# Side-chain swaps in a minibinder against a VapA/VapB family protein

The target was a VapA/VapB family virulence-associated protein from Pseudomonadota. Its binding site spanned several strands and adjoining loops, combining a hydrophobic patch, a glycine-rich stretch and a few charged side chains.

Target sequence: MDDAKLNFDPNLAAREFANSMAGLLAQDQINAATADMLGAAAANQYPAKCSIISAIFYLRFTIEVTADRGYGRVLKTFTGNAGGISSPGGGALFGTVFTNDINRLYAETVSFQFNSSPVMLNVNFFSKGHAFLGNYMSGGVSTVGGTGGGSGHWK

The starting design, a helical minibinder of 67 residues: SEEERIELLIELAEKFYEIVKLLKKGKYEEAKEIFDEIIEILDKGDTDLYFDLAEIAAAIVEEMEQQ

Here is the predicted structure of the unmutated complex.
């Protein structure tokens, strides 16, 4: 039962990821990440929920990886503070972390970049060397639309 | 206690309401000061507060846009 269907369209997520990361990541990194989303091997998917609070130029993100898509038992927590340009407000969203190395993601994440729209949220995680470690994707609705980035870590 | 948690959440909601008022007046640095207070409080609490406040923040913005 932990193989429950994603709560967002992975094809849409991959296209929005590729569009948002164009010019920011090398194309081969974009291709690898989108292949993970589209190939959807269960070993690369981790259920996760997210809260966003926005004061337009200042945002707080909390992302919790959970044991299953009931989103109840939290295994690991990301917190990050971002700057950017967004609409104010907030939301609670339910989605998935995609990564080919969850332990590296937990240990090495120091920064993130986000893209938020009425139909999805994307959060991209990076190491000190600017290596792409993985991303968070969710569908759903929040009042927060915009883009930005900041620093954060998993605990 | 649940009573302490509810009182804290009310305090956070009031702070976010003030943030929205300041943002409407273009007072972004004053809004940031209150935002930092919210984050400081959230960092001491449990993670359920993050999600509860996120939902309340959405409601506050939607309510104020209708005025």
């Amino acid at each position: 039962m932990d193989d429950a269907k994603l709560n967002f369209d992975p094809n849409l997520a991959a296209r929005e990821f590729a569009n948002s990361m164009a010019g920011l990541l090398a194309q081969d990194q974009i291709n690898a990440a989108t292949a993970d989303m589209l190939g959807a091997a269960a070993a690369n998917q981790y259920p996760a929920k997210c809260s966003i609070i926005s004061a337009i130029f200042y945002l707080r993100f909390t992302i919790e990886v959970t044991a299953d898509r009931g989103y109840g038992r939290v295994l690991k927590t990301f917190t990050g503070n971002a700057g950017g340009i967004s609409s104010p407000g907030g939301g609670a969203l339910f989605g998935t972390v995609f990564t080919n190395d969850i332990n590296r993601l937990y240990a090495e994440t120091v920064s993130f970049q986000f893209n938020s729209s009425p139909v999805m949220l994307n959060v991209n995680f990076f190491s000190k060397g600017h290596a792409f470690l993985g991303n968070y994707m969710s569908g759903g609705v929040s009042t927060v639309g915009g883009t930005g980035g900041g620093s954060g870590h998993w605990k | 206690s649940e009573e302490e948690r509810i009182e804290l959440l009310i305090e956070l909601a009031e702070k976010f309401y003030e943030i929205v008022k300041l943002l409407k007046k273009g007072k972004y640095e004053e809004a940031k000061e209150i935002f930092d207070e919210i984050i400081e409080i959230l960092d001491k609490g449990d993670t359920d507060l993050y999600f509860d406040l996120a939902e309340i923040a959405a409601a506050i913005v939607e309510e104020m846009e209708q005025q």

All structures and outcomes described here were computed, and none was measured in an experiment.

At the start, binder helices 1 and 2 covered the target's largely hydrophobic segment from Ile53 to Leu59, and binder Asp43 formed a salt bridge with target Arg60. Helix 3 lay across the strands and reached the target's Pro88 to Ala92 stretch. Each variant was made from, and compared with, the best design so far, called the parent sequence.

## Phe16 to Tyr

Swapping Phe16 to Tyr in helix 1 increased predicted affinity. The phenylalanine had rested against target Ile53, Ser54 and Gly89. Tyrosine still covered Ile53 and Gly89, and added hydrogen bonds to the backbone of Ser54 and Gly89. Its hydroxyl probably helped by satisfying backbone groups beside the hydrophobic patch. This variant became the parent sequence.

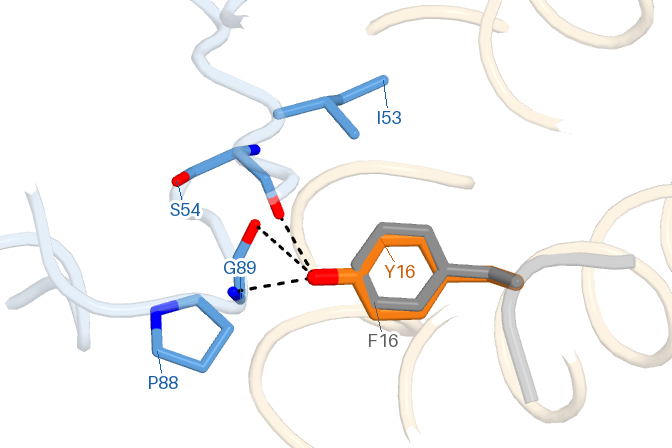
Phe16 to Tyr, with the old side chain in gray, the new one in orange, and target Ile53, Ser54, Pro88 and Gly89 in blue. Here and below, any dashes link polar atoms that lie close in one sampled model; the text counts only contacts that most of the models share.

## Phe51 to Trp

With Phe51 changed to Trp in helix 3, the design ranked far lower. Phe51 had lain over target Lys49, Cys50, Ser51 and Glu64. The variant could not be placed reliably on the target, so its contacts were unknown, but the larger indole may have fitted this strand surface poorly.

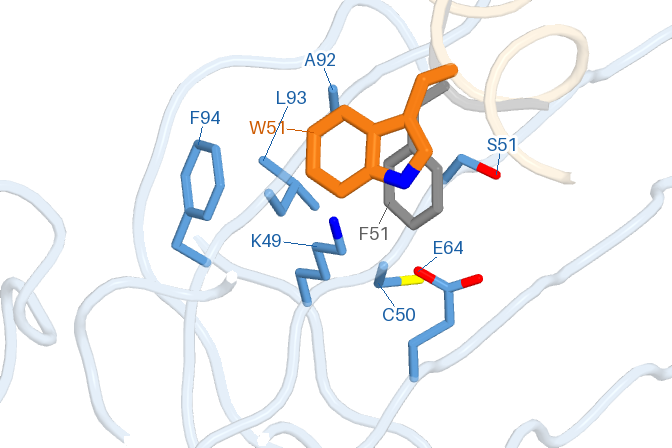
Phe51 to Trp beside target Lys49, Cys50, Ser51 and Glu64.

## Leu53 to Val

Changing binder Leu53 to Val in helix 3 left the ranking about level. Both side chains touched target Ile53, and binder Phe35 picked up a contact with target Ser54. A shorter hydrophobic residue apparently sufficed, but the parent sequence kept leucine.

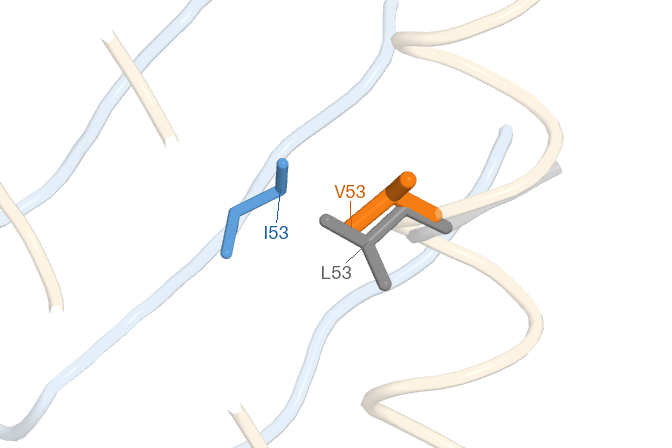
Binder Leu53 to Val next to target Ile53.

## Val61 to Ala

The Val61 to Ala swap in helix 3 sharply decreased predicted affinity. Valine had sat against target Pro88 and Gly89, whereas alanine hardly reached them, and binder Tyr16 also lost its packing against target Gly89. This loop seemed to need more nonpolar bulk than a methyl group could offer.

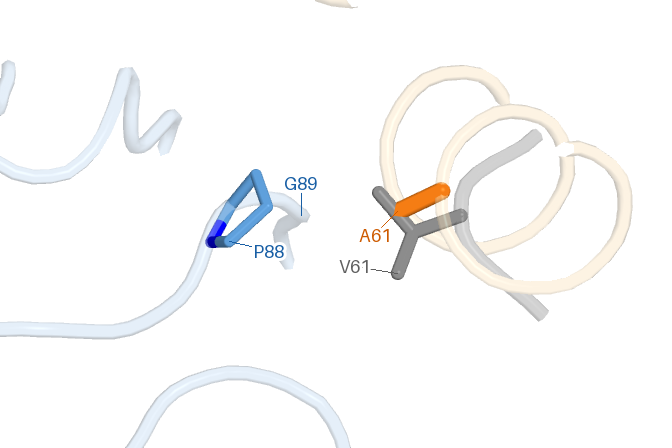
Val61 to Ala opposite target Pro88 and Gly89.

## Tyr16 to Lys and Ala58 to Glu

Combining Tyr16 to Lys with Ala58 to Glu gave a variant that underperformed heavily in silico. No dependable binding geometry emerged. Lysine removed the ring and hydroxyl that had engaged target Ile53, Ser54 and Gly89, while glutamate put a charge where helix 3 had grazed target Gly89, Gly90 and Thr143. Either swap could have been responsible.

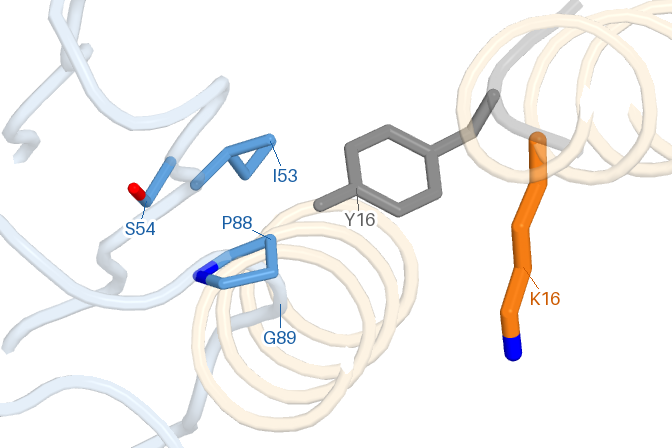
Tyr16 to Lys, overlaid on the parent's pose, with target Ile53, Ser54, Pro88 and Gly89.

## Tyr16 to Phe and Ala58 to Gln

The variant carrying Tyr16 to Phe and Ala58 to Gln ranked lower. Gln58 reached target Gly90 and Gly91, and binder Val61 gained contact with target Thr143, but the hydrogen bonds from position 16 disappeared. Since phenylalanine had already ranked below tyrosine, the missing hydroxyl was a likely cause. Glutamine's own effect remained unclear.

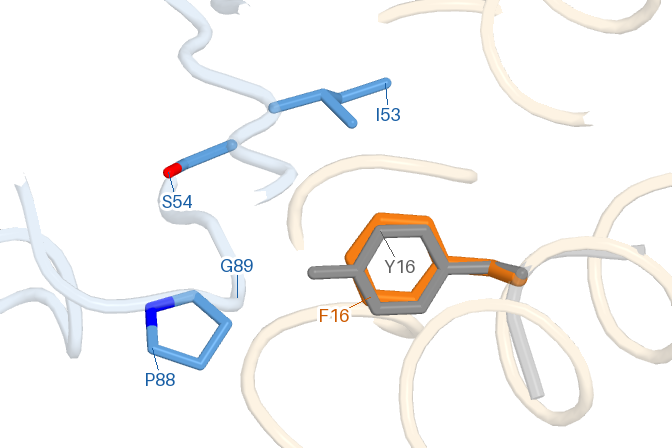
Tyr16 to Phe near target Ile53, Ser54, Pro88 and Gly89.

## Ala54 to Asp and Ala57 to Glu

Predicted affinity fell steeply when Ala54 to Asp was paired with Ala57 to Glu. In the parent's helix 3, Ala54 had nestled against target Ser51 and Gly91, sharing a backbone hydrogen bond with the latter, and Ala57 had met target Gly89. The variant had no trustworthy placement. So close an approach probably left little room or water for carboxylates, although the swaps were not tested separately.

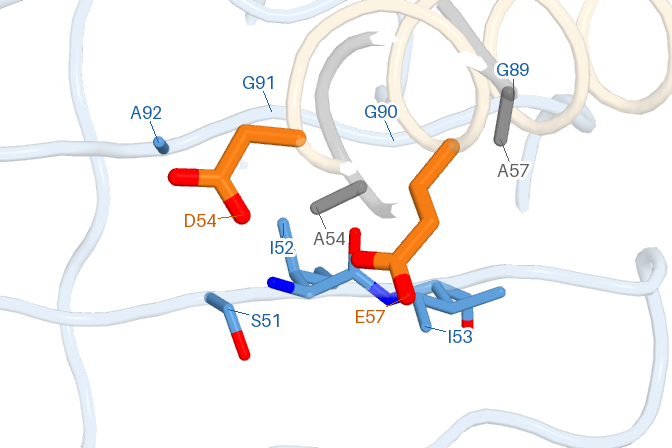
Ala54 to Asp and Ala57 to Glu, superimposed on the parent's pose, with target Ser51, Ile53, Gly89 and Gly91.

## Ile39 to Gln and Ala58 to Ser

With Ile39 to Gln and Ala58 to Ser, the design was expected to be a much weaker binder. Its position on the target was uncertain. Ile39 in helix 2 had leaned on target Arg60, and Ala58 had skimmed the glycine-rich stretch. Both swaps added polarity, which may have cost nonpolar packing at either place.

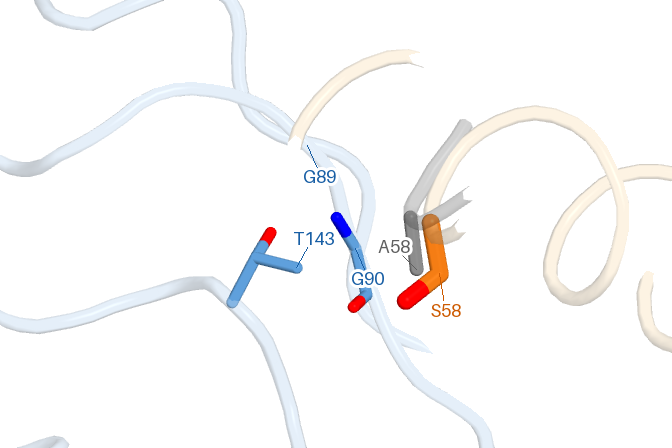
Ala58 to Ser, laid onto the parent's pose, with target Gly89, Gly90 and Thr143.

## Val61 to Trp

Predicted affinity was essentially unchanged by Val61 to Trp. Tryptophan kept the contacts with target Pro88 and Gly89 and extended to Thr143, while binder Ala58 settled against target Gly90. There was evidently room for a large ring, but the extra contact brought no clear benefit, and valine stayed.

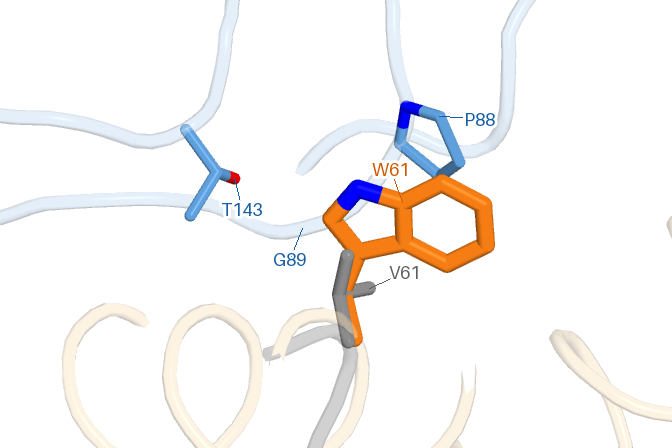
Val61 to Trp alongside target Pro88, Gly89 and Thr143.

## Tyr28 to Val

The modelled interface deteriorated greatly after Tyr28 to Val in helix 2. Both residues touched target Phe57, so the contacts alone did not explain the drop. One possibility is that an aromatic ring covered this loop phenylalanine more fully than valine could.

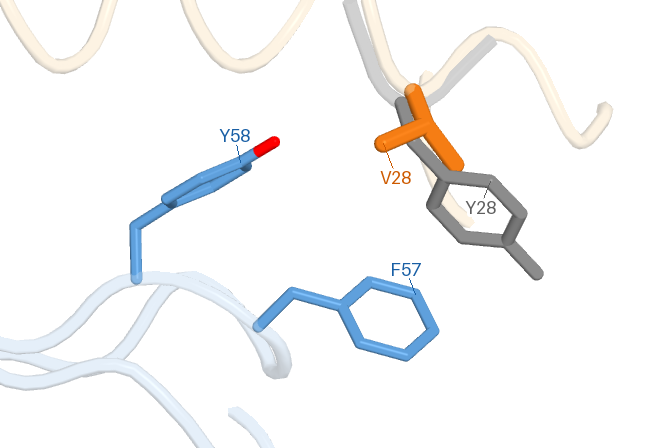
Tyr28 to Val with target Phe57 and Tyr58.

## Phe51 to Val

Phe51 to Val ranked far below the parent sequence. The ring that had spanned target Lys49, Cys50, Ser51 and Glu64 was gone, and no reliable complex was predicted. With both a larger and a smaller residue faring poorly, phenylalanine's size and flat shape appeared to matter.

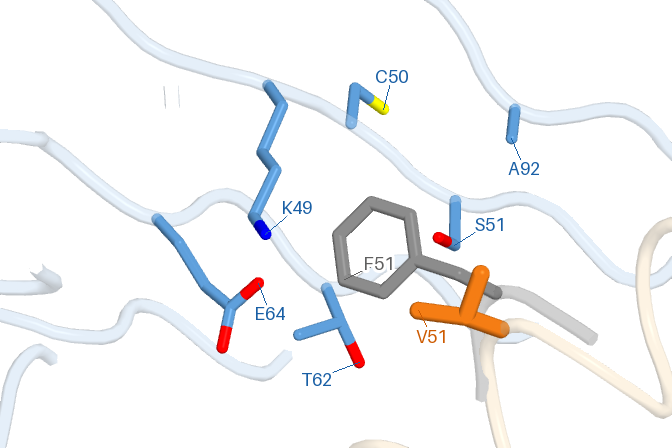
Phe51 to Val facing target Lys49, Cys50, Ser51 and Glu64.

## Leu23 to Trp and Ala57 to Gln

Together, Leu23 to Trp and Ala57 to Gln greatly decreased predicted affinity. Leu23 in helix 1 had contacted target Ala55 and Ile56, and Ala57 had sat against target Gly89. The new contacts could not be established. Either enlarged side chain might have held the binder away from these loops.

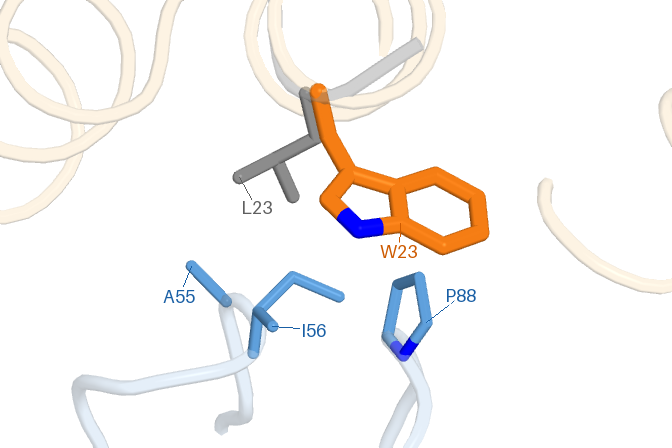
Leu23 to Trp near target Ala55, Ile56 and Pro88.

## Phe51 to Val and Ala57 to Gly

Pairing Phe51 to Val with Ala57 to Gly underperformed by a wide margin in silico, with no convincing bound arrangement. Valine at position 51 had already caused a large drop alone, so this said little about removing the Ala57 methyl from beside target Gly89.

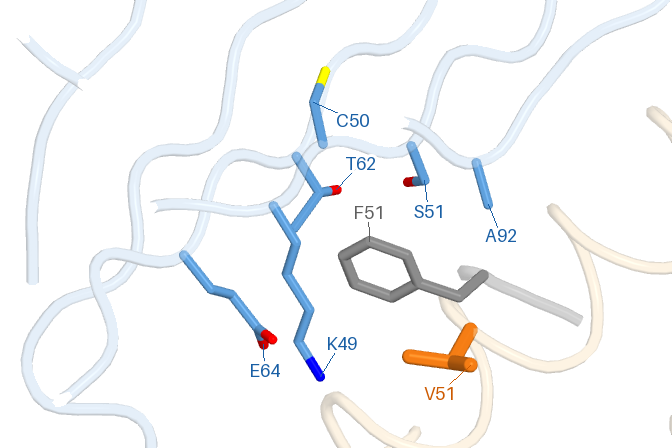
Phe51 to Val, mapped onto the parent's pose, with target Lys49, Cys50, Ser51 and Glu64.

## Val20 to Tyr and Glu55 to Ile

The modelled interface improved with Val20 to Tyr and Glu55 to Ile. Val20 in helix 1 had made no consistent target contact, whereas tyrosine reached target Pro88. In helix 3, Ile55 touched target Ala92 as glutamate had, plausibly a better match for that nonpolar residue.

Binder Ala58 gained packing against target Gly90, while binder Phe51 and Ala54 lost theirs against target Glu64 and Gly91, respectively. Neither swap could be credited alone, and both entered the parent sequence.

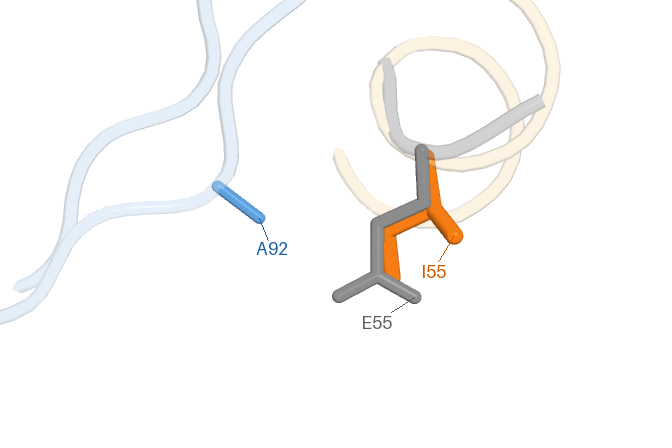
Glu55 to Ile beside target Ala92.

## Phe35 to Leu and Ala57 to Gly

A much weaker binder was expected from Phe35 to Leu plus Ala57 to Gly. Phe35 in helix 2 had been surrounded by target Ile53, Ala55, Tyr58, Leu59 and Arg60, and the variant could not be positioned with confidence. Leucine may have underfilled that patch, or glycine may have loosened helix 3 and its contact with target Gly89.

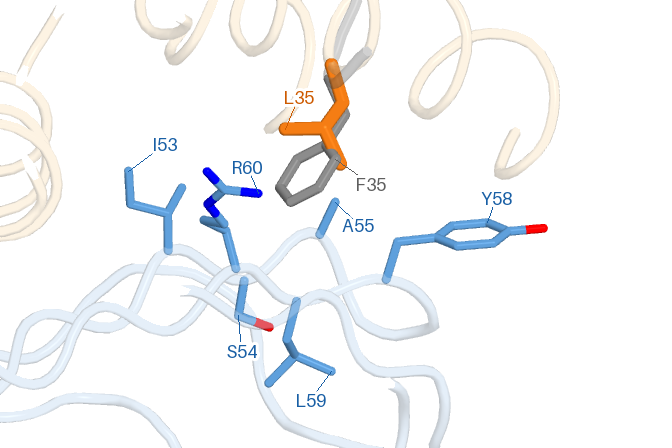
Phe35 to Leu, overlaid on the parent's pose, among target Ile53, Ala55, Tyr58, Leu59 and Arg60.

## Leu53 to Phe

The binder's Leu53 to Phe variant ranked about the same as the parent sequence and was not kept. Phenylalanine still met target Ile53, which gained contact with binder Tyr50 and lost it with binder Tyr16. Binder Asp48 formed a salt bridge with target Lys49, and binder Phe35 touched target Ser54. As with valine, the position seemed tolerant of different hydrophobic shapes.

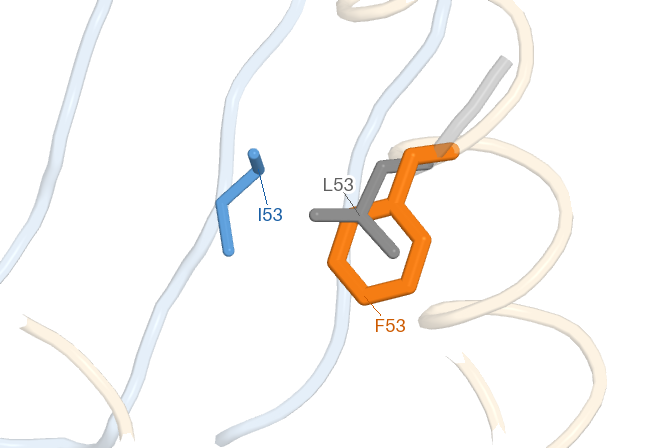
Binder Leu53 to Phe next to target Ile53.

## Tyr16 to Ser

Tyr16 to Ser caused a large decrease in predicted affinity. Serine made no lasting contact with the target, although binder Tyr20 took over the hydrogen bonds to the backbone of target Ser54 and Gly89. That these did not compensate suggested that the ring at position 16, lying against target Ile53 and Gly89, mattered as well as its hydroxyl.

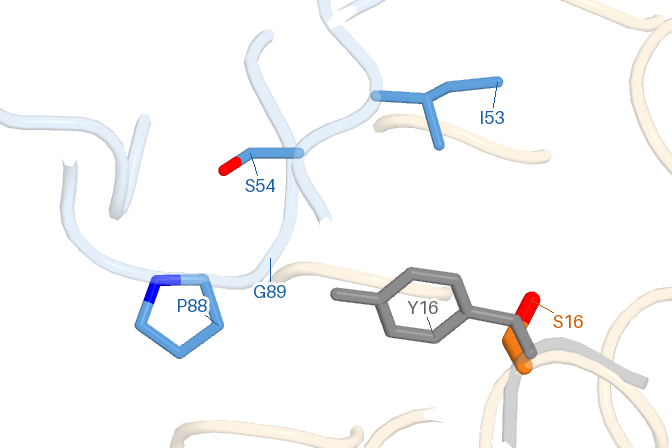
Tyr16 to Ser with target Ile53, Ser54, Pro88 and Gly89.

## Leu23 to Asn and Tyr50 to Thr

The variant with Leu23 to Asn and Tyr50 to Thr outperformed the parent sequence in silico. Asn23 kept leucine's contact with target Ile56 and replaced packing against target Ala55 with a hydrogen bond to its backbone. In helix 3, Tyr50 had hydrogen-bonded to target Arg60 and rested on Thr62, whereas threonine only brushed target Ser51, Ile53 and Thr62.

Binder Ile19 and Thr47 gained contacts with target Ala55 and Thr62, respectively. The new hydrogen bond and this repacking may have outweighed the losses, but the swaps were not separated. Both were kept.

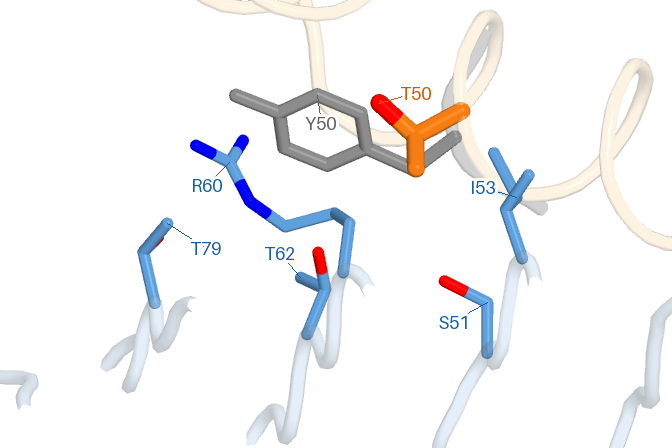
Tyr50 to Thr near target Ser51, Ile53, Arg60 and Thr62.

## The resulting design and what the target wants

That last variant was the best overall, ranking far above the start with a confidently predicted interface. It carried Phe16 to Tyr, Val20 to Tyr, Leu23 to Asn, Tyr50 to Thr and Glu55 to Ile.

Final sequence: SEEERIELLIELAEKYYEIYKLNKKGKYEEAKEIFDEIIEILDKGDTDLTFDLAIIAAAIVEEMEQQ

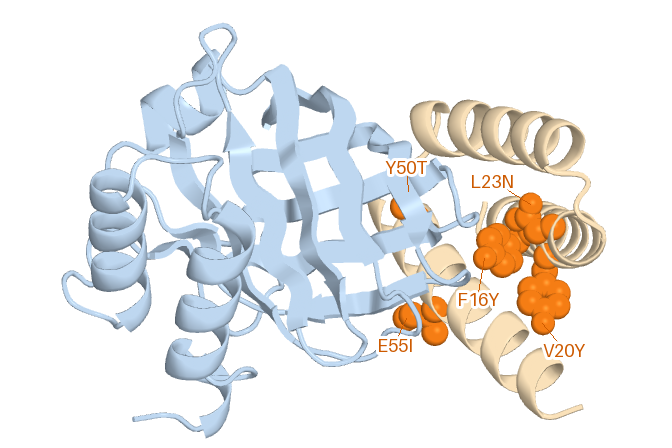
The final complex, with the target in pale blue, the binder in pale orange and side chains that differ from the start as orange spheres.

The predictions favored aromatic anchors on the binder: Tyr16 against target Ile53 with its hydroxyl reaching nearby backbone, Tyr28 against target Phe57, and Phe51 over target Lys49 to Ser51. Binder Phe35 occupied the hydrophobic patch and Ile39 met target Arg60, though each was changed only in a paired swap. Binder Asp43 and Thr47 kept their polar links to target Arg60 and Glu64 and were never varied.

Along the target's Pro88 to Ala92 stretch, the favored designs had alanine at binder positions 54, 57 and 58, and a hydrophobic residue at least as large as valine at 61. Binder position 53 accepted valine, leucine or phenylalanine. Tyr20 with Ile55, and Asn23 with Thr50, were favored as pairs, although Tyr20 and Thr50 were not among the final design's main contacts.

The predictions argued against shrinking the aromatic anchors or Val61, and against enlarging Phe51. Less directly, since the evidence came from paired swaps, they also disfavored charge, bulk or glycine where helix 3 ran close to the target's backbone.